# Nanobody substitutions at the surface of a bacterial tautomerase

The target was a bacterial tautomerase enzyme, possibly a single domain of the full protein. The binding site combined an N-terminal loop and the start of the following helix with a later helix and neighbouring loops. The binder was a 118-residue nanobody (VHH), numbered sequentially rather than by an antibody scheme. All structures and outcomes were computer predictions, with binding judged by a model's score for the interface rather than by experiment.

Target sequence: MPIVTLTVLQGRSIDFKNAVFNATHQALVKSGVHQNDTFHRVIELSEDDFRFHPTFPDVKTQRTKEFVLIEILLGTGRSVKVKKEILSNTIRSLSQQGFDSENIMVVFQDIPWENWSPAGGRMPHG

Starting nanobody: QVQLQESGGGLVQAGGSLRLSCAASAAVSSFVFMGWYRQAPGKERAAAAAATNGRAEWAADSVKGRFTISRDNAKNTVYLQMNSLKPEDTAVYYCAARRPSASITLYWGQGTQVTVSS

The predicted pose of the binder on its target:
């Protein structure tokens, strides 16, 4: 049950956003997430509302207006090895489509299963 | 609009080397992405090797250690050095590039044939 949130500057095209959604989703599917498990959103912010440092920490190029923050909310239980595989598959897919990987920030957020209510006010684990 | 033209393909024996060139109508220093793709007979076009502005390079596992991408800003050209060629490297090779934009749309060359005989 991952929730994928993209944060981008206003003005990114639909094909830019879809490329990031699709690369992330396919990496999650390869890790065992069901293909229909699609809970994706984009937050578009003006330059006044979205600040990111051009080089910190140790950026090899320079972050540009193509910067994208990807937050992946996951149920607890995936190892660091699995998270690294999701990350590498996402970055490889985007790099192959012409993204600069130094513009891509990814954060994994583990949420205990007891904190999920998928529908109907139900908490299956909690 | 950017125009890309590949050259340097041809017939080579297994174990040999080739260097492909991609001449660009715009300054290669303006590209945030340069990549080489290939399409083998009966297969879909696949990524082979790429560089981004600032040197973040990748290569497909099948060509890792054998293919090297580079560029020459003075000649406005990107290169693919292919060493230790195998018959499975036989394909049409395309170069692709883009400049910064709201979209990720790539400019494509027309392709050059590489044939590796056993």
């Amino acid at each position: 049950m991952p929730i994928v949130t993209l944060t981008v500057l206003q003005g990114r095209s639909i094909d830019f956003k879809n490329a990031v959604f699709n690369a992330t989703h396919q990496a999650l599917v390869k890790s065992g997430v069901h293909q229909n498990d699609t809970f994706h959103r984009v937050i578009e912010l003006s330059e006044d509302d979205f600040r990111f440092h051009p080089t910190f920490p140790d950026v090899k190029t320079q972050r540009t207006k193509e910067f994208v923050l990807i937050e992946i909310l996951l149920g607890t239980g995936r190892s660091v090895k699995v998270k690294k595989e999701i990350l590498s598959n996402t970055i490889r897919s985007l790099s192959q489509q012409g993204f600069d990987s130094e513009n891509i920030m990814v954060v994994f957020q583990d949420i205990p299963w007891e904190n999920w209510s998928p529908a109907g006010g139900r908490m299956p684990h909690g | 609009q950017v125009q890309l033209q590949e050259s340097g393909g041809g017939l080579v024996q297994a174990g040999g080397s080739l260097r492909l060139s991609c001449a660009a109508s715009a300054a290669v220093s303006s590209f945030v992405f340069m990549g080489w793709y290939r399409q083998a007979p009966g297969k879909e076009r696949a990524a082979a090797a790429a560089a981004t502005n600032g040197r973040a390079e990748w290569a497909a596992d099948s060509v890792k250690g054998r293919f090297t991408i580079s560029r020459d800003n003075a000649k406005n050209t990107v290169y693919l050095q292919m060493n230790s060629l195998k018959p499975e490297d036989t394909a049409v090779y395309y170069c692709a590039a883009r400049r910064p934009s709201a979209s990720i749309t790539l400019y494509w060359g027309q392709g050059t044939q590489v044939t590796v005989s056993s």

In the starting model, CDR3 lay along target Arg12 to Phe16 and also reached target Glu66, Gly98 and Phe99. CDR1, CDR2 and two framework residues covered the target stretch from Ser95 to Asp100. Each round altered the incumbent, the best design up to that point. Below, residues belong to the nanobody unless labelled as the target's.

## CDR3 and CDR2 across the site

In round 1, Ala102Lys in CDR3 was predicted to be helpful and entered the incumbent. Alanine had hydrogen-bonded to target Ser13 through its backbone. Lysine kept those bonds and added packing against target Gly11 and Arg12, while Ile104 gained packing and a backbone hydrogen bond with target Asp15. No salt bridge appeared, so the benefit probably came from the long side chain lying along the loop.

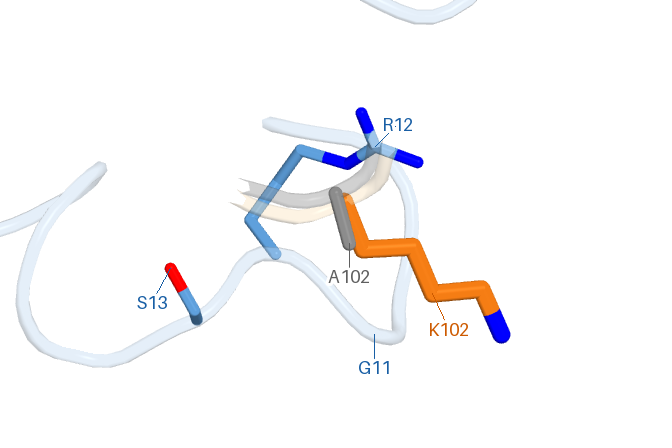
Ala102Lys is shown beside target Gly11, Arg12 and Ser13, with the old side chain gray, the new one orange and the target blue. Each close-up shows one of several predicted models, with close polar atoms joined by dashes; a bond that most other predictions lack is treated as absent in the text.

Round 2 tested Thr52Pro/Asn53Gln in CDR2, which was far inferior by the score. Thr52 had packed against target Asp100 and Asn53 had hydrogen-bonded to it, but the variant could not be placed reliably. Proline may have distorted the loop, or the longer glutamine may have misplaced its amide.

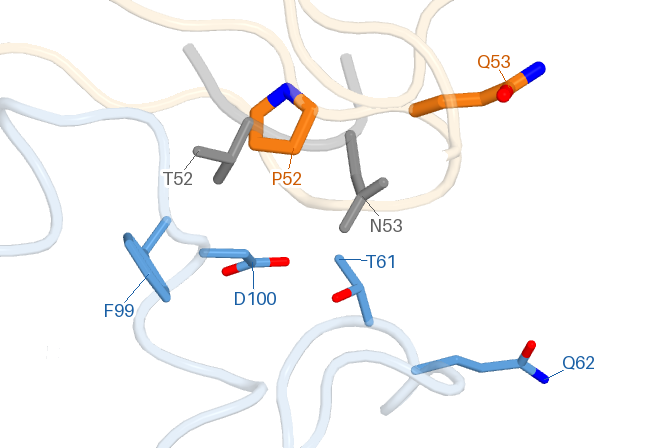
Thr52Pro/Asn53Gln is shown with target Thr61, Gln62, Phe99 and Asp100.

Thr52Lys/Arg98His, in round 3, was expected to be a much weaker binder and gave no dependable complex. Arg98 in CDR3 had formed a salt bridge with target Glu66 and a hydrogen bond to the backbone of target Gly98. Shorter, mostly neutral histidine seemed unlikely to do both, although lysine crowding target Asp100 could also have contributed.

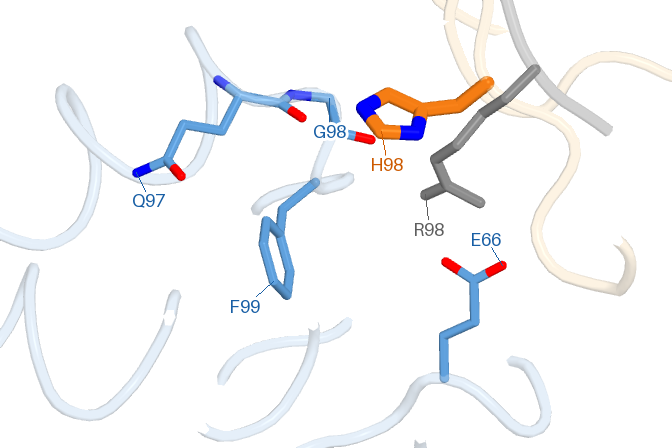
Arg98His is overlaid on the earlier pose, near target Glu66, Gln97, Gly98 and Phe99.

For round 4, Trp58Gln/Ser103Lys was predicted to be very harmful, leaving the binding mode uncertain. It removed both a CDR2 ring resting on target Ser95 and Gln96 and a small CDR3 hydroxyl bonded to target Asp15. Lysine's complementary charge did not rescue the pair, and either loss could have been responsible.

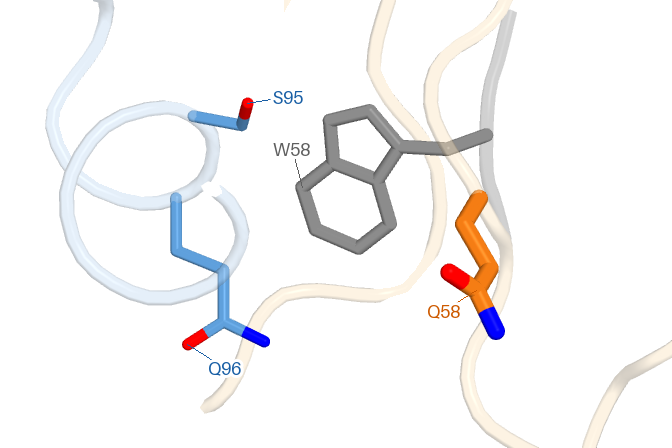
Trp58Gln is overlaid on the earlier pose, beside target Ser95 and Gln96.

Round 5 introduced Lys102Glu/Ile104Phe, which was markedly inferior by the score. Lys102 had lain along the target loop and Ile104 against target Asp15, Phe16 and Phe99; no credible arrangement replaced them. The charge reversal and the bulkier ring were both plausible causes.

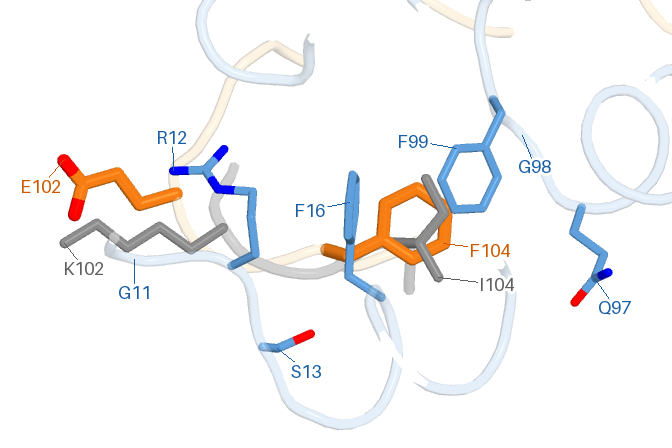
Lys102Glu/Ile104Phe is shown with target Gly11 to Ser13, Phe16 and Gln97 to Phe99.

A far weaker binder was expected from Lys102Trp/Leu106Thr in round 6, and its position on the target was unresolved. Rigid tryptophan may have fitted poorly where lysine followed target Gly11 and Arg12. Leu106, also in CDR3, had only grazed target Gln97 and Gly98, but its replacement could not be excluded as the cause.

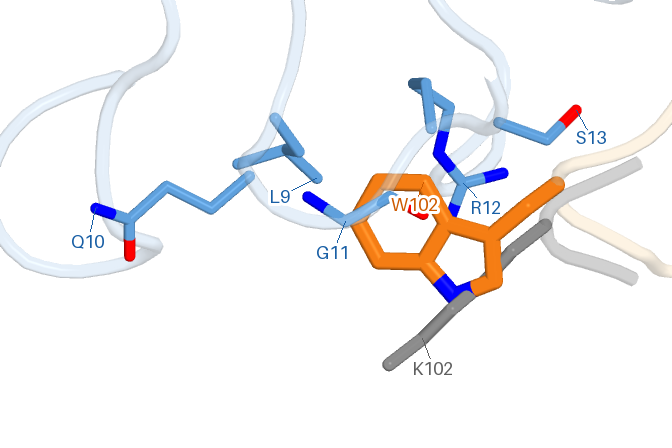
Lys102Trp is overlaid on the earlier pose, along target Leu9 to Ser13.

## Aromatic residues near the later target helix

Trp58Tyr, in round 7, was superior by the score and was carried forward. Tyrosine preserved the packing on target Ser95 and Gln96 and added a hydrogen bond to the latter. Its neighbour Glu57 gained a hydrogen bond to target Ser95 and packing on target Asp100 and Ser101. The smaller, hydroxyl-bearing ring may have let CDR2 settle closer to this polar surface.

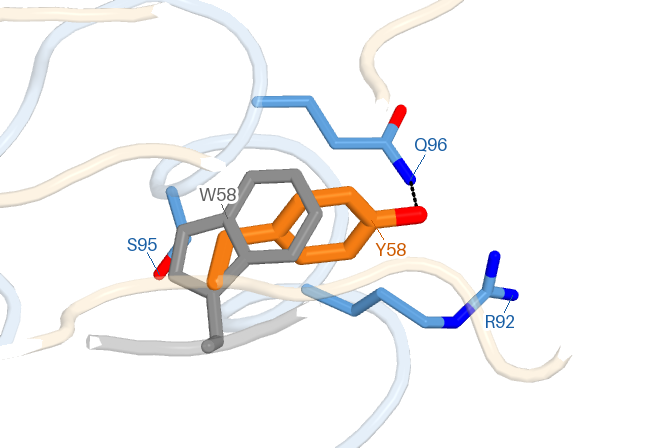
Trp58Tyr is shown beside target Arg92, Ser95 and Gln96.

In round 8, Phe33Tyr in CDR1 was predicted to be severely harmful. Phenylalanine had rested on target Gly98, whereas the tyrosine variant had no trustworthy pose. The added hydroxyl apparently was not accommodated in this background, though the contacts did not show why.

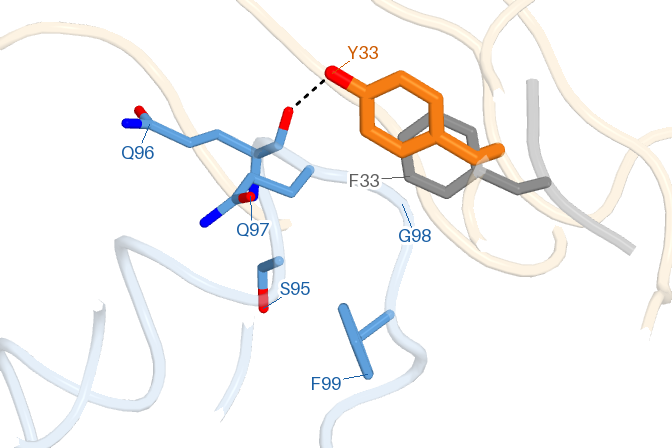
Phe33Tyr is shown with target Ser95 to Phe99.

## The CDR2 edge and the hydrophobic side of CDR3

Round 9 made Arg55Glu in CDR2, and this was expected to be a much weaker binder. Arginine had packed on target Lys60 and Thr61 despite sharing the lysine's positive charge. Glutamate offered the opposite charge, yet no convincing complex formed, suggesting that arginine's reach and packing outweighed the repulsion.

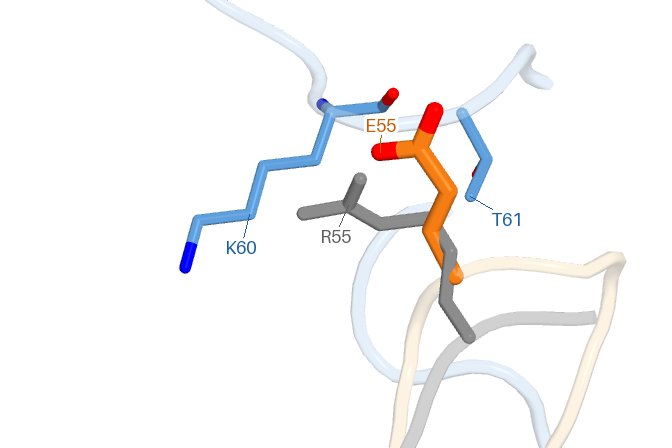
Arg55Glu is shown beside target Lys60 and Thr61.

Ile104His was far inferior by the score in round 10, with no settled placement. In the incumbent, isoleucine packed against target Asp15, Phe16, Gly98 and Phe99, and its backbone bonded to target Asp15. A flat, polar ring probably suited this largely nonpolar niche poorly.

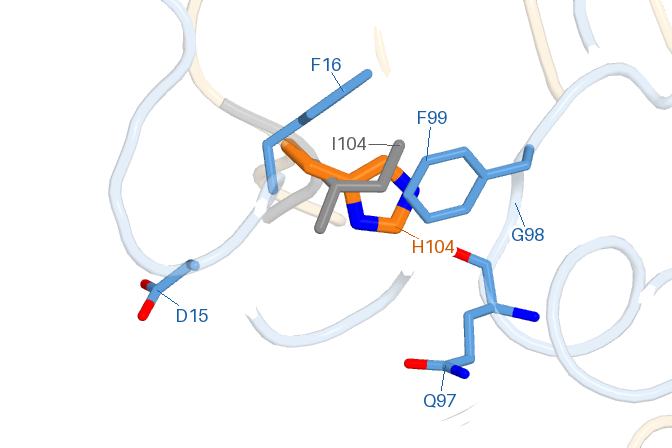
Ile104His is shown with target Asp15, Phe16 and Gln97 to Phe99.

The round 11 pair, Arg98Gly/Leu106Gly, was predicted to be highly harmful and could not be docked with confidence. It deleted the side chain that bridged to target Glu66 and another that skimmed target Gln97 and Gly98. Two glycines may also have loosened CDR3.

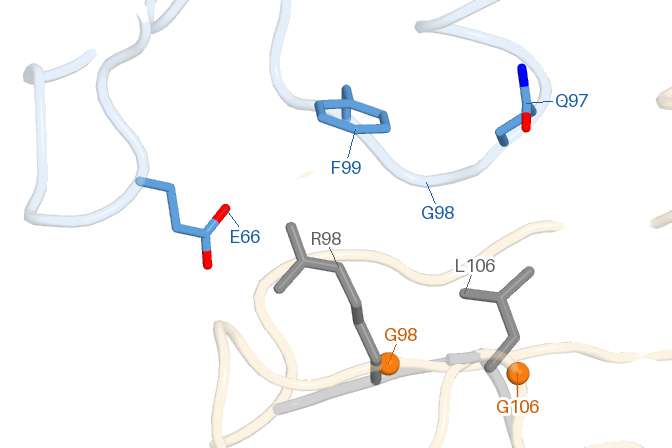
Arg98Gly/Leu106Gly is overlaid on the earlier pose, near target Glu66 and Gln97 to Phe99.

In round 12, Ile104Leu was expected to be a far weaker binder, and the model found no reliable fit. Leucine matched isoleucine in size and hydrophobicity but branched one carbon farther from the backbone. Packing against target Phe16 and Phe99 therefore seemed to depend on exact shape.

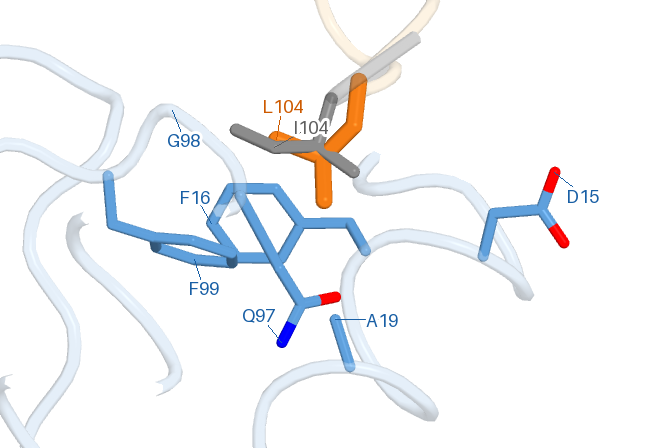
Ile104Leu is shown with target Asp15, Phe16, Ala19 and Gln97 to Phe99.

Asn53Glu, in round 13, was greatly inferior by the score. Asparagine had hydrogen-bonded to target Asp100, and without it the complex was poorly defined. Glutamate likely brought a repelling charge to that carboxylate and, like the earlier glutamine, may have been too long.

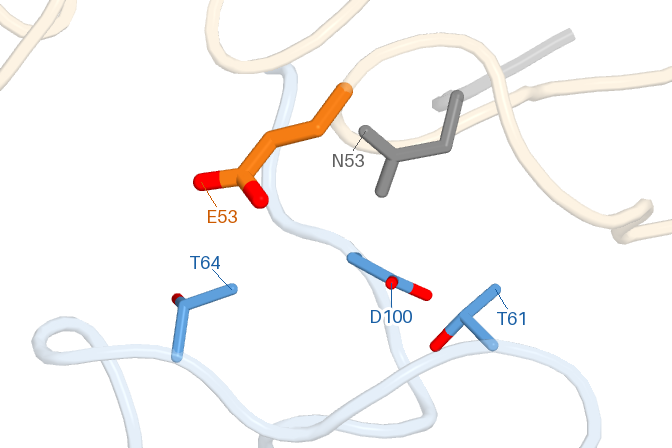
Asn53Glu is shown beside target Thr61, Thr64 and Asp100.

Round 14 combined Glu57Ile/Lys102Pro, which was predicted to be harmful, though less drastically. Glu57 had hydrogen-bonded to target Ser95 and Ser101 despite lying near the like-charged target Asp100; isoleucine merely brushed target Ser95 and Phe99. Proline retained the backbone bonds to target Ser13 but lost the packing on target Gly11 and Arg12. The Asn53 bond to target Asp100 and the Ile104 packing on target Asp15 also disappeared, so the cost could not be assigned to one substitution.

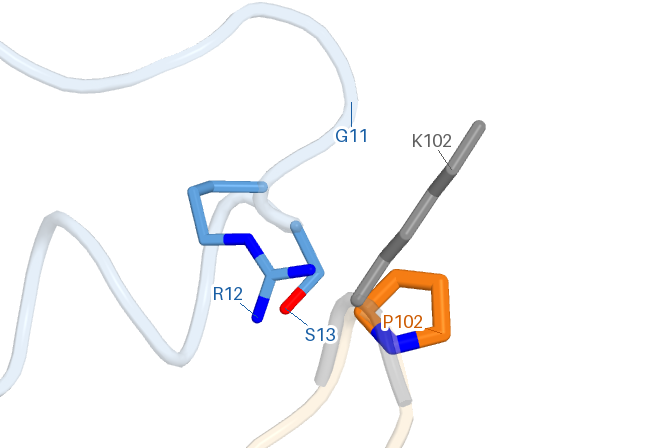
Lys102Pro is shown beside target Gly11, Arg12 and Ser13.

With Arg55Ala/Ile104Lys in round 15, a much weaker binder was expected, and no clear binding mode emerged. Alanine was probably too short to reach target Lys60 and Thr61, while lysine put a charge where isoleucine had met two target phenylalanines. Either could have sufficed.

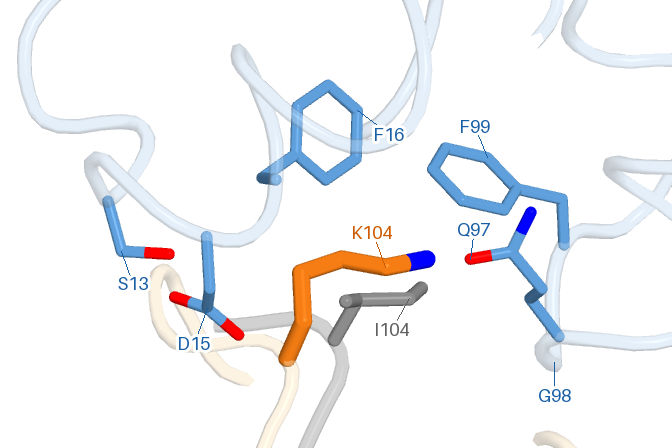
Ile104Lys is overlaid on the earlier pose, near target Ser13, Asp15, Phe16 and Gln97 to Phe99.

Leu106Val, in round 16, was far inferior by the score and left the pose in doubt. Leucine's marginal contact with target Gln97 and Gly98 did not explain so large an effect. It may have supported the shape of CDR3, which would also fit the threonine and glycine variants.

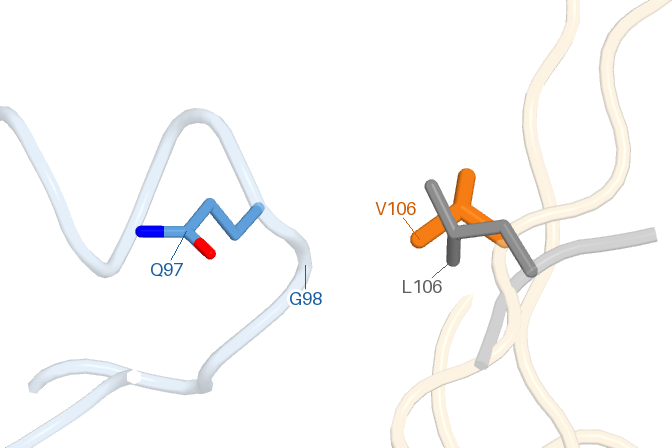
Leu106Val is shown beside target Gln97 and Gly98.

In round 17, Ile104Met was predicted to be very harmful, again without a dependable complex. Methionine was hydrophobic but flexible and unbranched. Together with the other replacements here, this suggested that the niche at target Phe16 and Phe99 preferred isoleucine's compact branching.

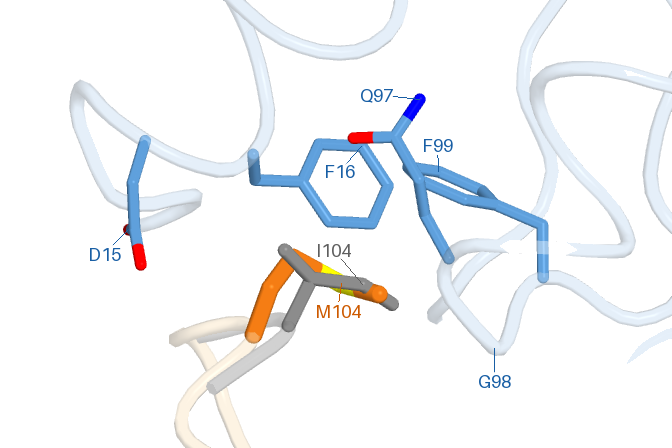
Ile104Met is shown with target Asp15, Phe16 and Gln97 to Phe99.

## CDR1 and the end of CDR2

Phe33Tyr/Ala59Thr, in round 18, was expected to be a stronger binder and became the incumbent. Tyr33 kept the packing on target Gly98 and added a hydrogen bond to the backbone of target Ser95, while Tyr58 lost its bond to target Gln96. Neither alanine nor threonine at position 59 touched the target consistently. Since Phe33Tyr alone had fared badly on the same incumbent, Thr59 may have helped indirectly, but the contacts did not reveal how, and it was never tested alone.

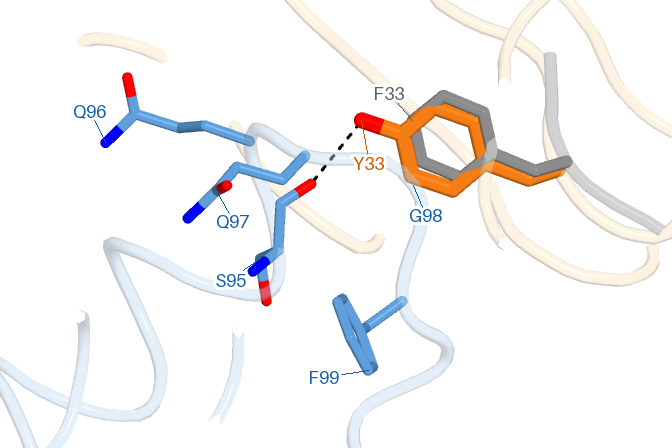
The Phe33Tyr substitution is shown with target Ser95 to Phe99.

## The resulting interface

The best design carried Phe33Tyr/Trp58Tyr/Ala59Thr/Ala102Lys. It was far superior to the starting nanobody by the score, and its interface was predicted with confidence.

Final nanobody: QVQLQESGGGLVQAGGSLRLSCAASAAVSSFVYMGWYRQAPGKERAAAAAATNGRAEYTADSVKGRFTISRDNAKNTVYLQMNSLKPEDTAVYYCAARRPSKSITLYWGQGTQVTVSS

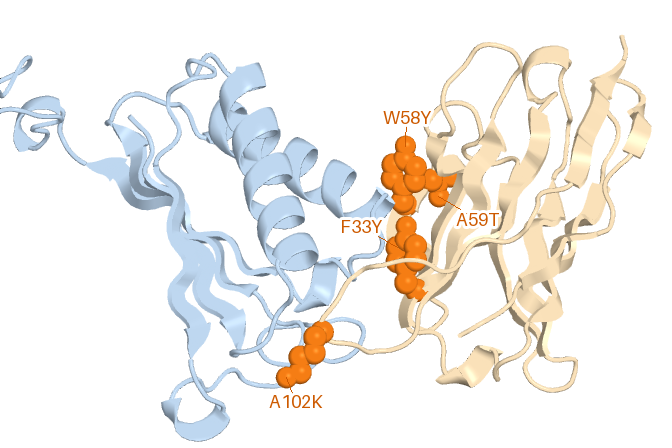
The whole final complex is shown with the target pale blue, the binder pale orange and the side chains that differ from the start as orange spheres.

For this target, the predictions favored a CDR3 bonded through its backbone to target Arg12, Ser13 and Asp15, with lysine at 102 lying along the loop and isoleucine at 104 against target Phe16 and Phe99. They favored keeping Leu106 as well. Arg98 at target Glu66 and Ser103 at target Asp15 supplied polar anchors, although both were altered only in pairs.

Around target Ser95 to Ser101, the preferred side chains were tyrosine at 58, tyrosine at 33 when accompanied by Thr59, and polar Thr52, Asn53 and Glu57. Arg55 covered target Lys60 and Thr61, while the untested framework residues Tyr37 and Ala47 met target Gln96. The predictions argued against even conservative replacements at 104 or 106, against an acid at 53, and against trading the packing of Arg55 for apparent charge complementarity.